Side-chain replacements in a nanobody against a DnaJ-like protein

The target is a DnaJ-like protein from Pseudomonadota: MERMHTHYDNLKVARDAPPEVIRAAYKSLAHKYHPDRNQSNPDAARIMSLINIAYEELSDPVKRKLHDEWIRGQEKLQHMHPPEDVTSRIIPTVSQRM

The starting nanobody, numbered sequentially rather than by an antibody scheme, is: QVQLAETGGGLVQPGGARTLSCAASESIFRLLSMGWYRQAPGKPRELVAEIFSFGFINYGDSLKGRFTISRDNAANTVNLQMNNLAPEDTALYYCNAVRIEGDRILDYWGQGTQVTVSS

Predicted structure:
């Protein structure tokens, strides 16, 4: 069974993880990818940005519910049009404004 | 192995529109993100747009509002709708896919499709 990459994958937690597990994973990964510890890894800042965004989305119950609904829609309906509500959000990159 | 294929390039008049399409294998399509970069002669490659598997979109700063990226899950494609094209948009447009592997980010690149905006 092939699954799409989600915010849960960025935090390395199961999709049914309780909030305290999500918070613990975020703390551990934020420490691991902190800029002071990763000066020799050019990808660490981008990974840290993805971790921060994943935590922002999964730590808020309303945003988490919307993300879970998005996943169900995308994996259930292979012929679906892209959901417009989420396509307006911009994810920062190392080379972008954030 | 080549796993990304761009189509839709060509010659277009100023003010015109064009849709680029990138076909991906199933395994590439579900990775972290897919997107478009472009490179004009003598300039560095720059982000045009990227769309993450979880629906978030990132546009290059100067391109906001004229270009729209979308995913077509049925076709395993990522499409770039380009409107109001100007000569400054002339470039080789590359499809890109991104995955995280351990502590690194790995990029997959297509061969590119040329978009030329004549005056």
């Amino acid at each position: 069974m092939e699954r799409m990459h989600t915010h849960y994958d960025n935090l390395k937690v199961a999709r049914d993880a309780p909030p305290e597990v999500i918070r613990a994973a975020y703390k551990s990964l934020a420490h691991k990818y902190h800029p002071d510890r990763n000066q020799s890894n050019p990808d660490a800042a981008r990974i840290m940005s993805l971790i921060n965004i994943a935590y922002e989305e999964l730590s808020d119950p309303v945003k988490r519910k919307l993300h879970d609904e998005w996943i169900r829609g995308q994996e259930k309906l292979q012929h679906m049009h892209p959901p417009e509500d989420v396509t307006s959000r911009i994810i920062p990159t190392v080379s972008q404004r954030m | 192995q080549v796993q990304l294929a761009e189509t839709g390039g060509g010659l277009v008049q100023p003010g015109g529109a064009r849709t680029l399409s990138c076909a991906a294998s199933e395994s590439i399509f579900r990775l972290l993100s897919m997107g478009w970069y472009r490179q004009a002669p003598g300039k560095p490659r720059e982000l045009v747009a990227e769309i993450f598997s979880f629906g978030f979109i990132n546009y290059g700063d100067s391109l906001k509002g004229r270009f729209t990226i979308s995913r077509d899950n049925a076709a395993n494609t990522v499409n770039l709708q380009m409107n109001n094209l100007a000569p400054e948009d002339t470039a080789l447009y590359y499809c890109n896919a991104v995955r995280i592997e351990g502590d690194r980010i790995l990029d997959y690149w297509g061969q590119g499709t040329q978009v030329t905006v004549s005056s």

All structures and binding effects described here are computed, and none has been measured.

Round 1. Gly55Val and Asn58Leu are made together in the binder's CDR2. Gly55 grazes target Trp70, while Asn58 makes no consistent contact. The pair is expected to reduce affinity greatly, and the starting sequence remains the working design. The variant cannot be placed reliably on the target. Branched valine may strain a turn that suits glycine, but either replacement could be responsible.

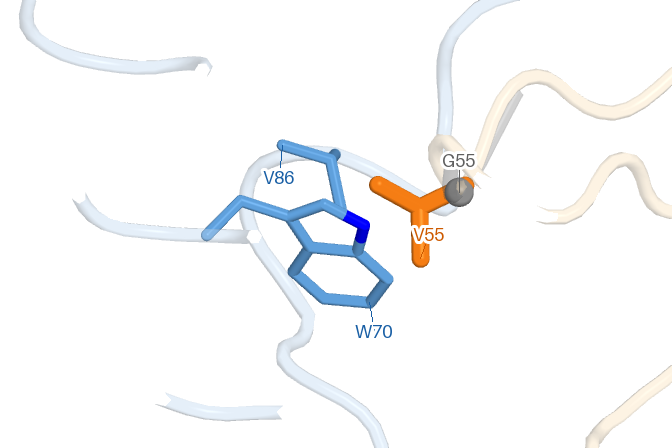
Gly55Val near target Trp70 and Val86, with the old side chain in gray, the new one in orange and target residues in blue. Throughout, dashed lines are the polar contacts of just the one model drawn; the text follows the consensus of the predictions, so the two can differ.

Round 2. Leu31Arg in CDR1 accompanies Asp103Glu and Arg104Leu in CDR3. Leu31 brushes target His5. Asp103 forms a salt bridge with target Lys32 and hydrogen bonds with Tyr33 and Asn41, while Arg104 pairs with target Asp43. Predicted affinity is far lower, so all three are dropped. No dependable binding mode emerges. Lengthening one charged side chain and removing its neighbor's charge plausibly disrupts both salt bridges, though Arg31 may contribute.

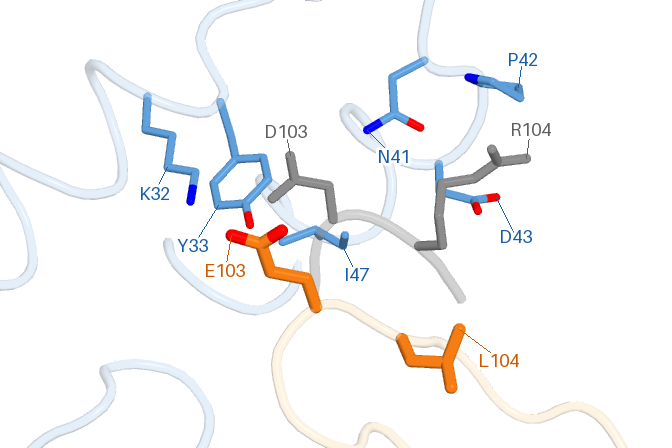
Asp103Glu and Arg104Leu beside target Lys32, Tyr33, Asn41 and Asp43.

Round 3. Phe29Tyr adds a hydroxyl to a CDR1 ring that has no regular partner on the target. The replacement is expected to enhance affinity and enters the working design. The binder shifts, and Tyr29 lies against target Met4, Gln74 and Gln78, hydrogen bonding to the Gln74 backbone and pairing its own backbone with that of His5. Binder Ser27 and Ser53 also gain contacts, while Phe52 loosens from target Leu50. The hydroxyl probably helps anchor the ring beside a polar stretch of helix.

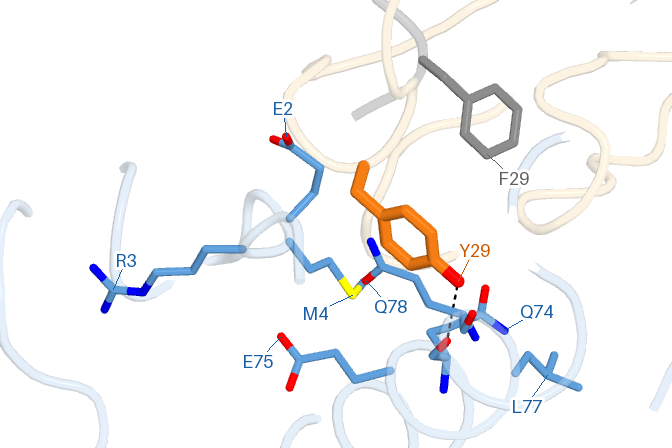
Phe29Tyr among target Met4, Gln74 and Gln78.

Round 4. Asp107His replaces a CDR3 residue that forms a salt bridge with target Arg46. The predicted effect is strongly negative, and Asp107 stays. His107 makes no lasting contact. Binder Glu50 takes up the pairing with Arg46, but binder Phe56 loses its hold on target Ile53 and Glu57. In this setting, the new salt bridge apparently fails to make up for the losses.

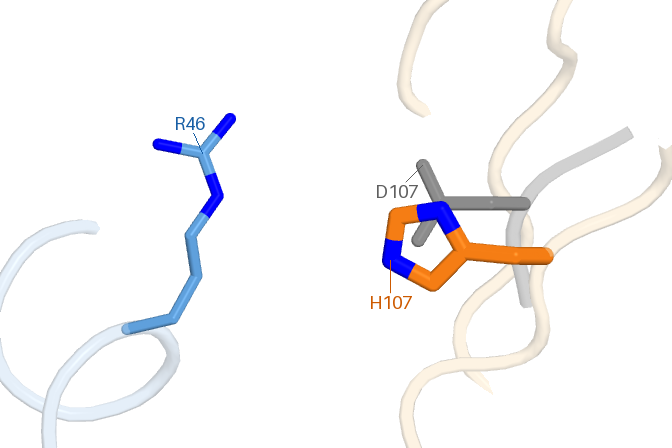
Asp107His beside target Arg46.

Round 5. Ser53Met changes a CDR2 serine that rests against target His5, hydrogen bonds to its backbone, and uses its own backbone to bond with target Trp70. The variant is expected to be a much weaker binder and is set aside. Its position on the target is uncertain. Methionine lacks the hydroxyl and is probably too long for a site so close to the target's main chain.

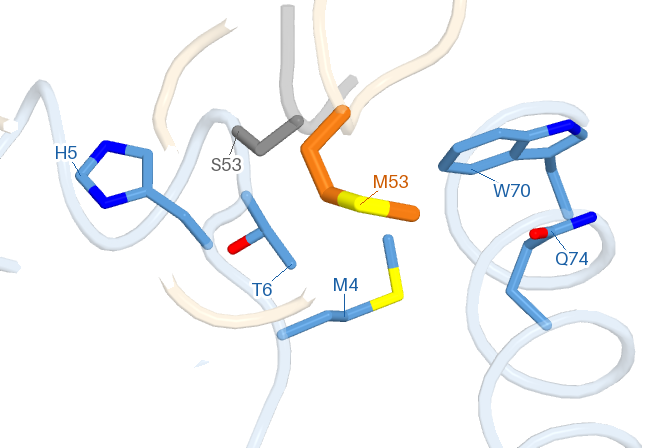
Ser53Met near target His5, Thr6 and Trp70.

Round 6. Phe52Tyr alters a CDR2 ring that only skims target Leu50. This variant scores above the working design in the prediction and takes its place. Tyr52 touches Leu50 just as lightly, so the contacts do not explain the gain.

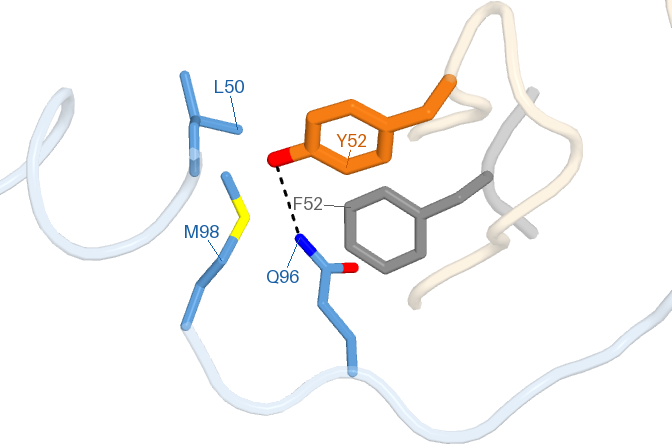
Phe52Tyr next to target Leu50.

Round 7. Leu31Tyr, Ile51Val and Ile100Ser change one residue in each CDR. Leu31 lightly touches target His5, Ile51 has no consistent partner, and Ile100 lies against target Leu50. Together they are expected to reduce affinity sharply, and none is kept. The complex cannot be modelled with confidence. Serine would give up a hydrophobic contact with Leu50, but its effect cannot be separated from the other two.

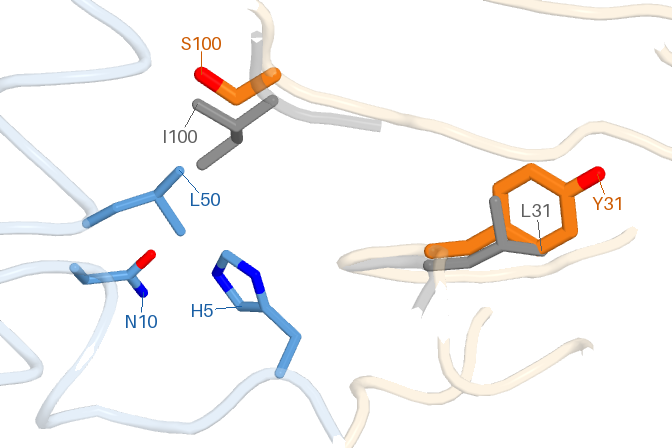
Ile100Ser and Leu31Tyr near target His5, Asn10 and Leu50.

Round 8. Tyr29Phe in CDR1 is combined with Phe54Tyr in CDR2 and Gly102Asp in CDR3. Tyr29 engages target Met4, His5, Gln74 and Gln78, Phe54 leans on target His7, and Gly102 grazes target Tyr33 and Ile47. Predicted affinity is much lower, leaving the working design unchanged. No reliable placement is found. Undoing round 3 probably costs something, and the added hydroxyl at 54 or charge at 102 may compound it.

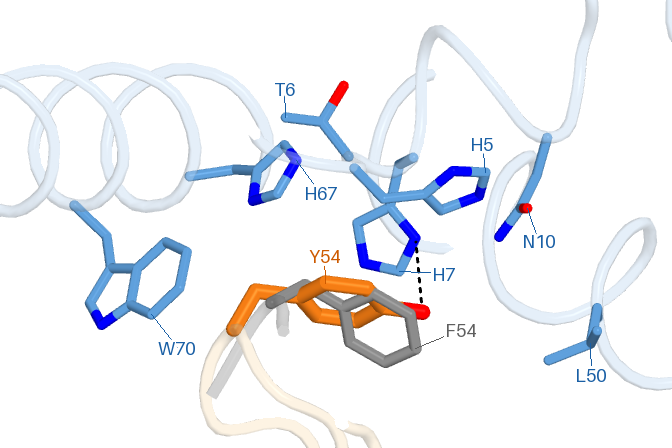
Phe54Tyr among target His7, Asn10, His67 and Trp70.

Round 9. Arg30Asn, Phe56Arg and Asp107His again span the three CDRs. Arg30 forms a salt bridge with target Glu2, Phe56 contacts target Ile53, Glu57 and Gln96, and Asp107 pairs with target Arg46. The predicted effect is positive, and all three are carried forward. The binder settles differently, with Asn30 hydrogen bonding to Glu2, Arg56 lying along Ile53, and His107 only brushing Arg46. Binder Glu50 now forms a salt bridge with Arg46, while Tyr52 hydrogen bonds to it and presses against target Leu50. Asp107His was costly alone in round 4, so its effect seems to depend on its surroundings, perhaps including Tyr52. No single replacement can take the credit.

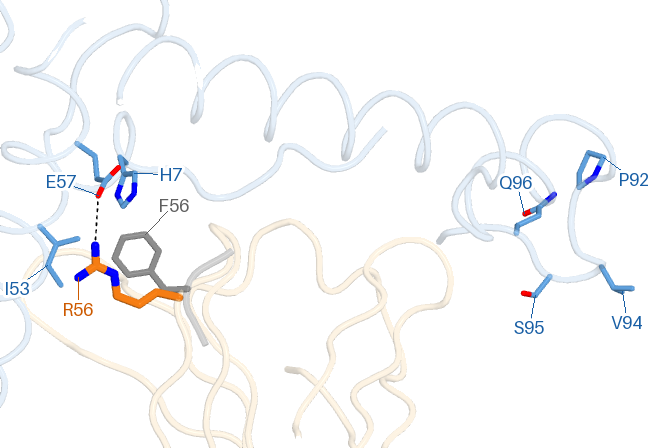
Phe56Arg near target Ile53, Glu57 and Gln96.

Round 10. Ser33Ala removes a CDR1 hydroxyl from a residue at the fringe of target Arg46. Predicted affinity is essentially unchanged, and Ser33 is retained. Alanine makes the same faint contact, suggesting that the hydroxyl adds little.

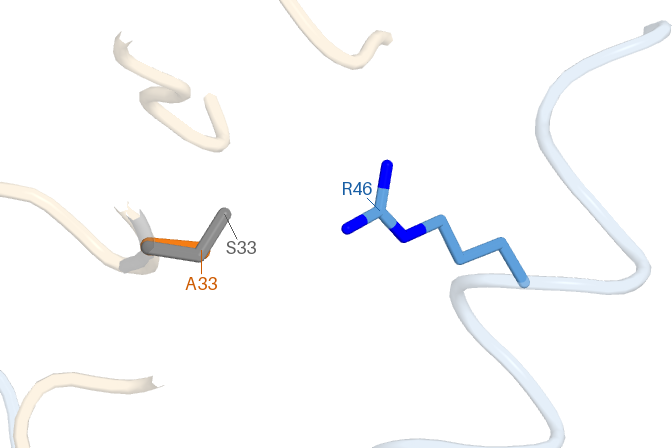
Ser33Ala beside target Arg46.

Round 11. Glu101Asp shortens a CDR3 side chain that does not regularly reach the target. The variant scores about level with the working design in the prediction and is not adopted. Asp101 is likewise unengaged, and a contact between binder framework Ala74 and target His81 disappears. Keeping the same charge at a position with no partner probably changes little.

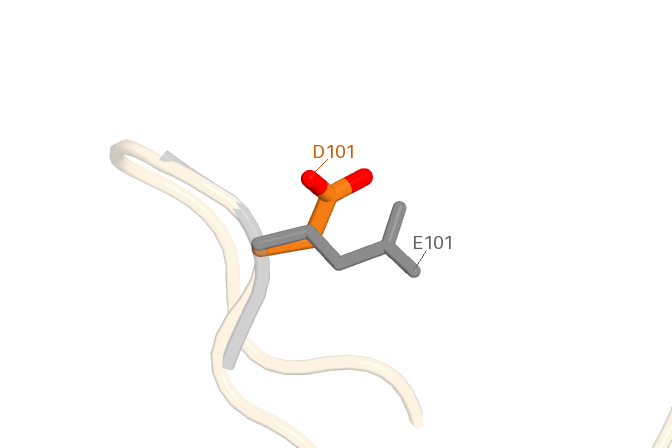
Glu101Asp, with no target residue near enough to be drawn.

Round 12. Gly55Trp and Arg56His in CDR2 join Ile100Leu in CDR3. Gly55 skims target Trp70, Arg56 rests on target Ile53, and Ile100 lightly touches target His5, Asn10 and Leu50. The result is expected to be a far weaker binder, and the set is discarded. Trp55 meets Trp70 and Leu100 meets His5 and Ile47, but His56 scarcely reaches Ile53. The binder moves, losing the bond from its Ser53 backbone to Trp70 and a framework contact with target Leu77. Bulk at 55 may displace CDR2, consistent with round 1, although neither round isolates it.

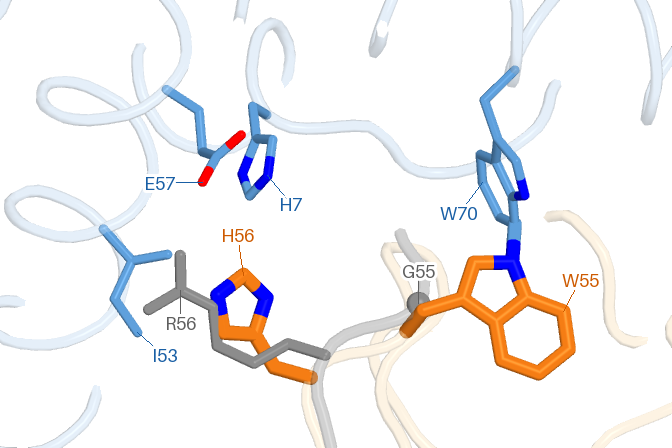
Gly55Trp and Arg56His near target Ile53, Glu57 and Trp70.

Round 13. Asn30His in CDR1 is paired with Phe54Leu in CDR2. Asn30 hydrogen bonds to target Glu2, and Phe54 sits against target His7. The predicted effect is large and negative, so neither is kept. The variant finds no well-defined position. Histidine may fit poorly at the target's N-terminus, or leucine may cover His7 less well, and the pair cannot tell us which.

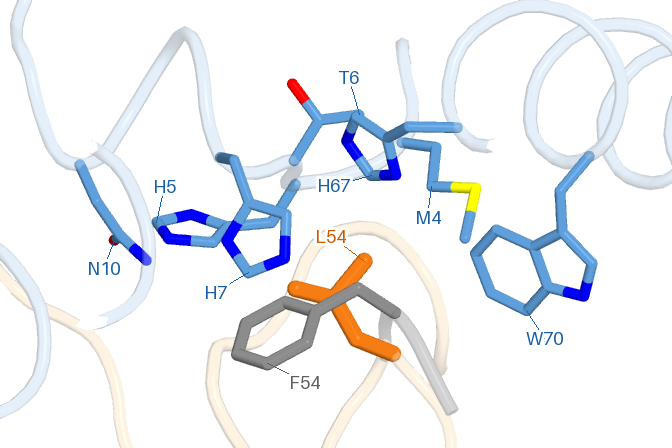
Phe54Leu among target His7, His67 and Trp70.

Round 14. Leu31His in CDR1 comes with Val98Gln in CDR3. Leu31 just reaches target His5, and Val98 just reaches target Arg46. Predicted affinity is higher, and both join the working design. His31 remains a light contact, whereas Gln98 hydrogen bonds to Arg46. As the binder shifts, its Ser27 bonds to target Gln78, and Tyr29 gains target Trp70 while giving up Gln78 and its bond to the Gln74 backbone. An amide suits arginine better than valine does, making Gln98 a plausible contributor, though it is not tested alone.

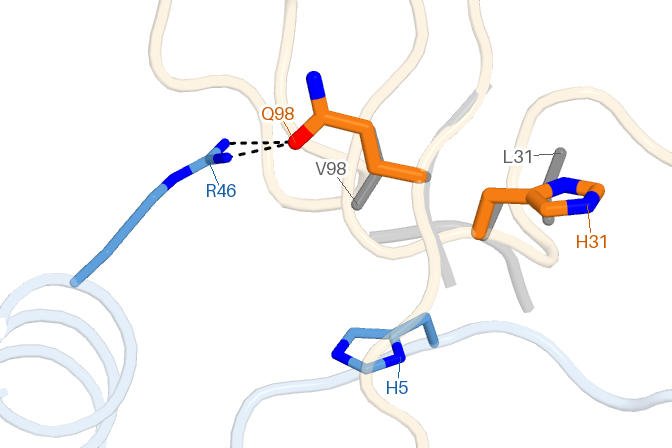
Val98Gln and Leu31His with target Arg46 and His5.

Round 15. Ser53Trp enlarges the CDR2 residue that lies against target His5 and hydrogen bonds to its backbone. This is expected to reduce affinity greatly, and serine stays. Trp53 touches target His5, Thr6, His7 and Trp70, but the hydrogen bond is gone and binder Phe54 loses Trp70. Together with round 5, this suggests that a small hydrogen-bonding side chain is worth more here than extra contact surface.

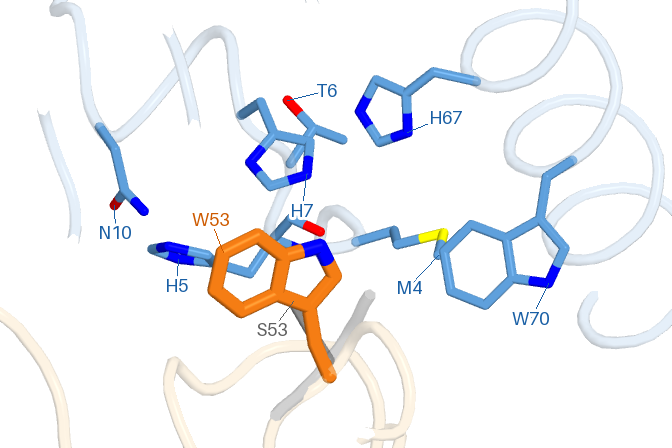
Ser53Trp among target His5, Thr6, His7 and Trp70.

Round 16. Tyr52Ile replaces the CDR2 residue that hydrogen bonds to target Arg46 and lies against Leu50. The variant scores below the working design in the prediction and is dropped. Ile52 only grazes Arg46, although the backbone of binder Gly102 gains a bond to target Tyr33. Tyrosine probably fits because it offers both a ring for the leucine and a hydroxyl for the arginine.

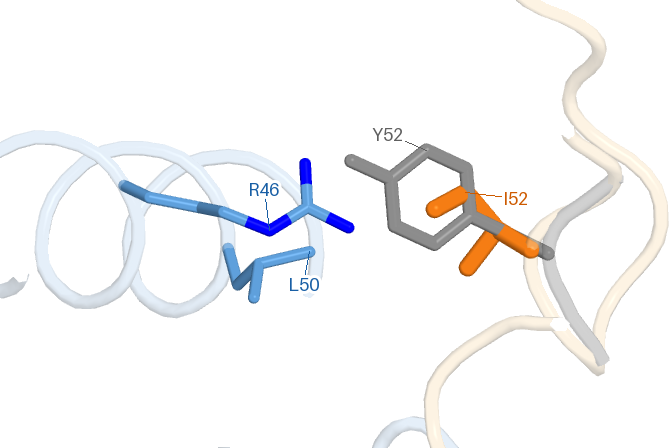
Tyr52Ile beside target Arg46 and Leu50.

Round 17. Phe54Glu puts an acid in place of the CDR2 ring that contacts target His7 and Trp70. The predicted effect is roughly neutral, and Phe54 remains. Glu54 keeps both contacts, so an aromatic ring appears not to be essential here.

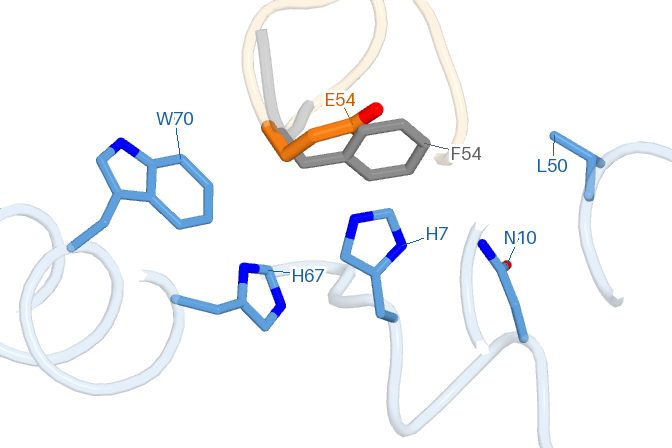
Phe54Glu near target His7 and Trp70.

Round 18. Phe54Gln in CDR2 is combined with Arg99Leu in CDR3. Phe54 touches target His7 and Trp70, and Arg99 forms a salt bridge with target Glu2. The pair is expected to reduce affinity and is not carried forward. Gln54 keeps only His7, and Leu99 has no regular partner. Binder Asn30 loses its bond to the target Met4 backbone, while Gly102 gains one to target Tyr33. Since the similarly shaped glutamate is tolerated at 54, the lost salt bridge is the likelier cause, though this is not isolated.

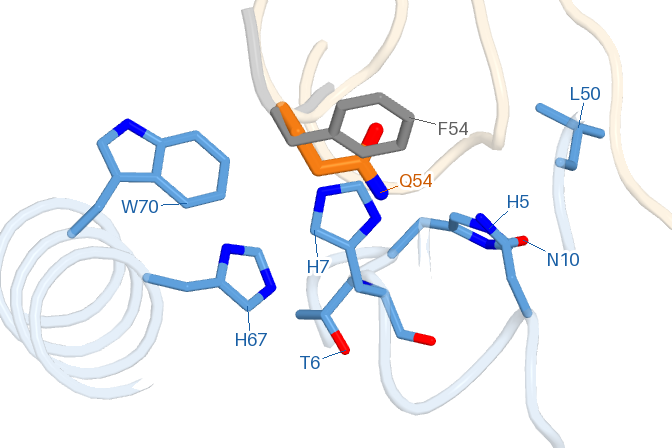
Phe54Gln near target His7 and Trp70.

Round 19. Ser33Asp places a negative charge on the CDR1 residue that lightly touches target Arg46. Predicted affinity is far lower, and serine is kept. No trustworthy arrangement of the complex results. Because alanine is tolerated, losing the hydroxyl is an unlikely cause. Aspartate may instead be crowded, or repelled by binder Glu50, which already pairs with Arg46.

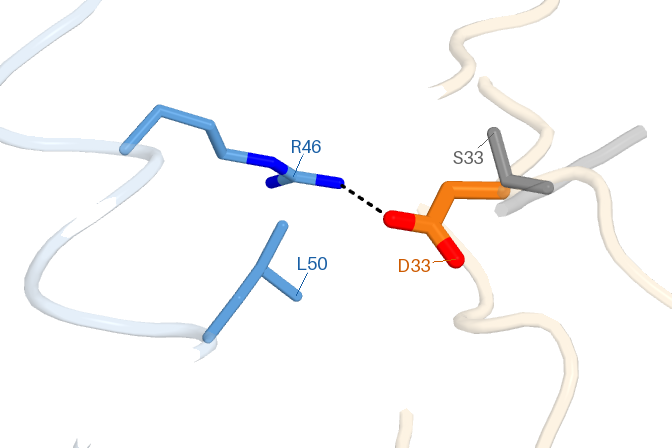
Ser33Asp near target Arg46 and Leu50.

The best design overall is the working design from round 14, which carries Phe29Tyr, Arg30Asn, Leu31His, Phe52Tyr, Phe56Arg, Val98Gln and Asp107His. Its interface is modelled with confidence, and its predicted affinity is far higher than that of the starting nanobody.

Its sequence is: QVQLAETGGGLVQPGGARTLSCAASESIYNHLSMGWYRQAPGKPRELVAEIYSFGRINYGDSLKGRFTISRDNAANTVNLQMNNLAPEDTALYYCNAQRIEGDRILHYWGQGTQVTVSS

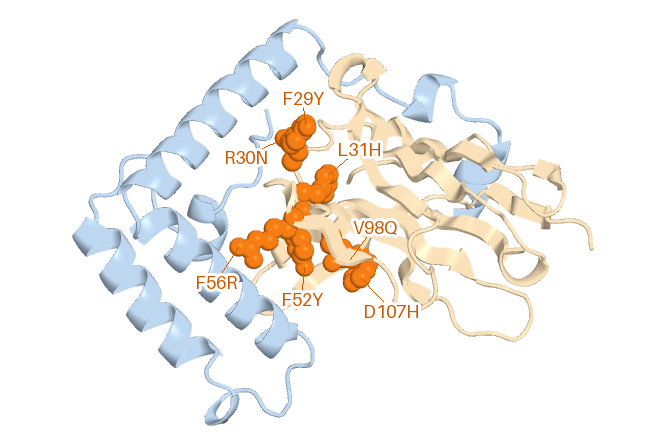
The whole final complex, with the target in pale blue, the binder in pale orange and side chains that differ from the start as orange spheres.

Around target Arg46, the predictions favor a group of polar partners: an acid at binder position 50, tyrosine at 52 and an amide at 98. Binder Leu32 and Tyr52 cover target Leu50, and Ile105 lies against Ile47. The predictions also favor keeping CDR3's charge pairs, with Asp103 facing target Lys32, Arg104 facing Asp43 and Arg99 facing Glu2, although these are changed only in combinations.

At the target's N-terminal stretch and the helix bearing Trp70 and Gln74, the favored side chains are tyrosine at binder position 29 and a small, hydrogen-bonding serine at 53, with Asn30 adding a bond to the target Met4 backbone. Position 54 accepts phenylalanine or glutamate against target His7 and Trp70, and position 33 accepts serine or alanine.

The predictions argue against bulk at 53, aspartate at 33 and isoleucine at 52, and less certainly against replacing Gly55. They support giving up Asp107 only in a setting like that of round 9, where both Glu50 and Tyr52 engage target Arg46.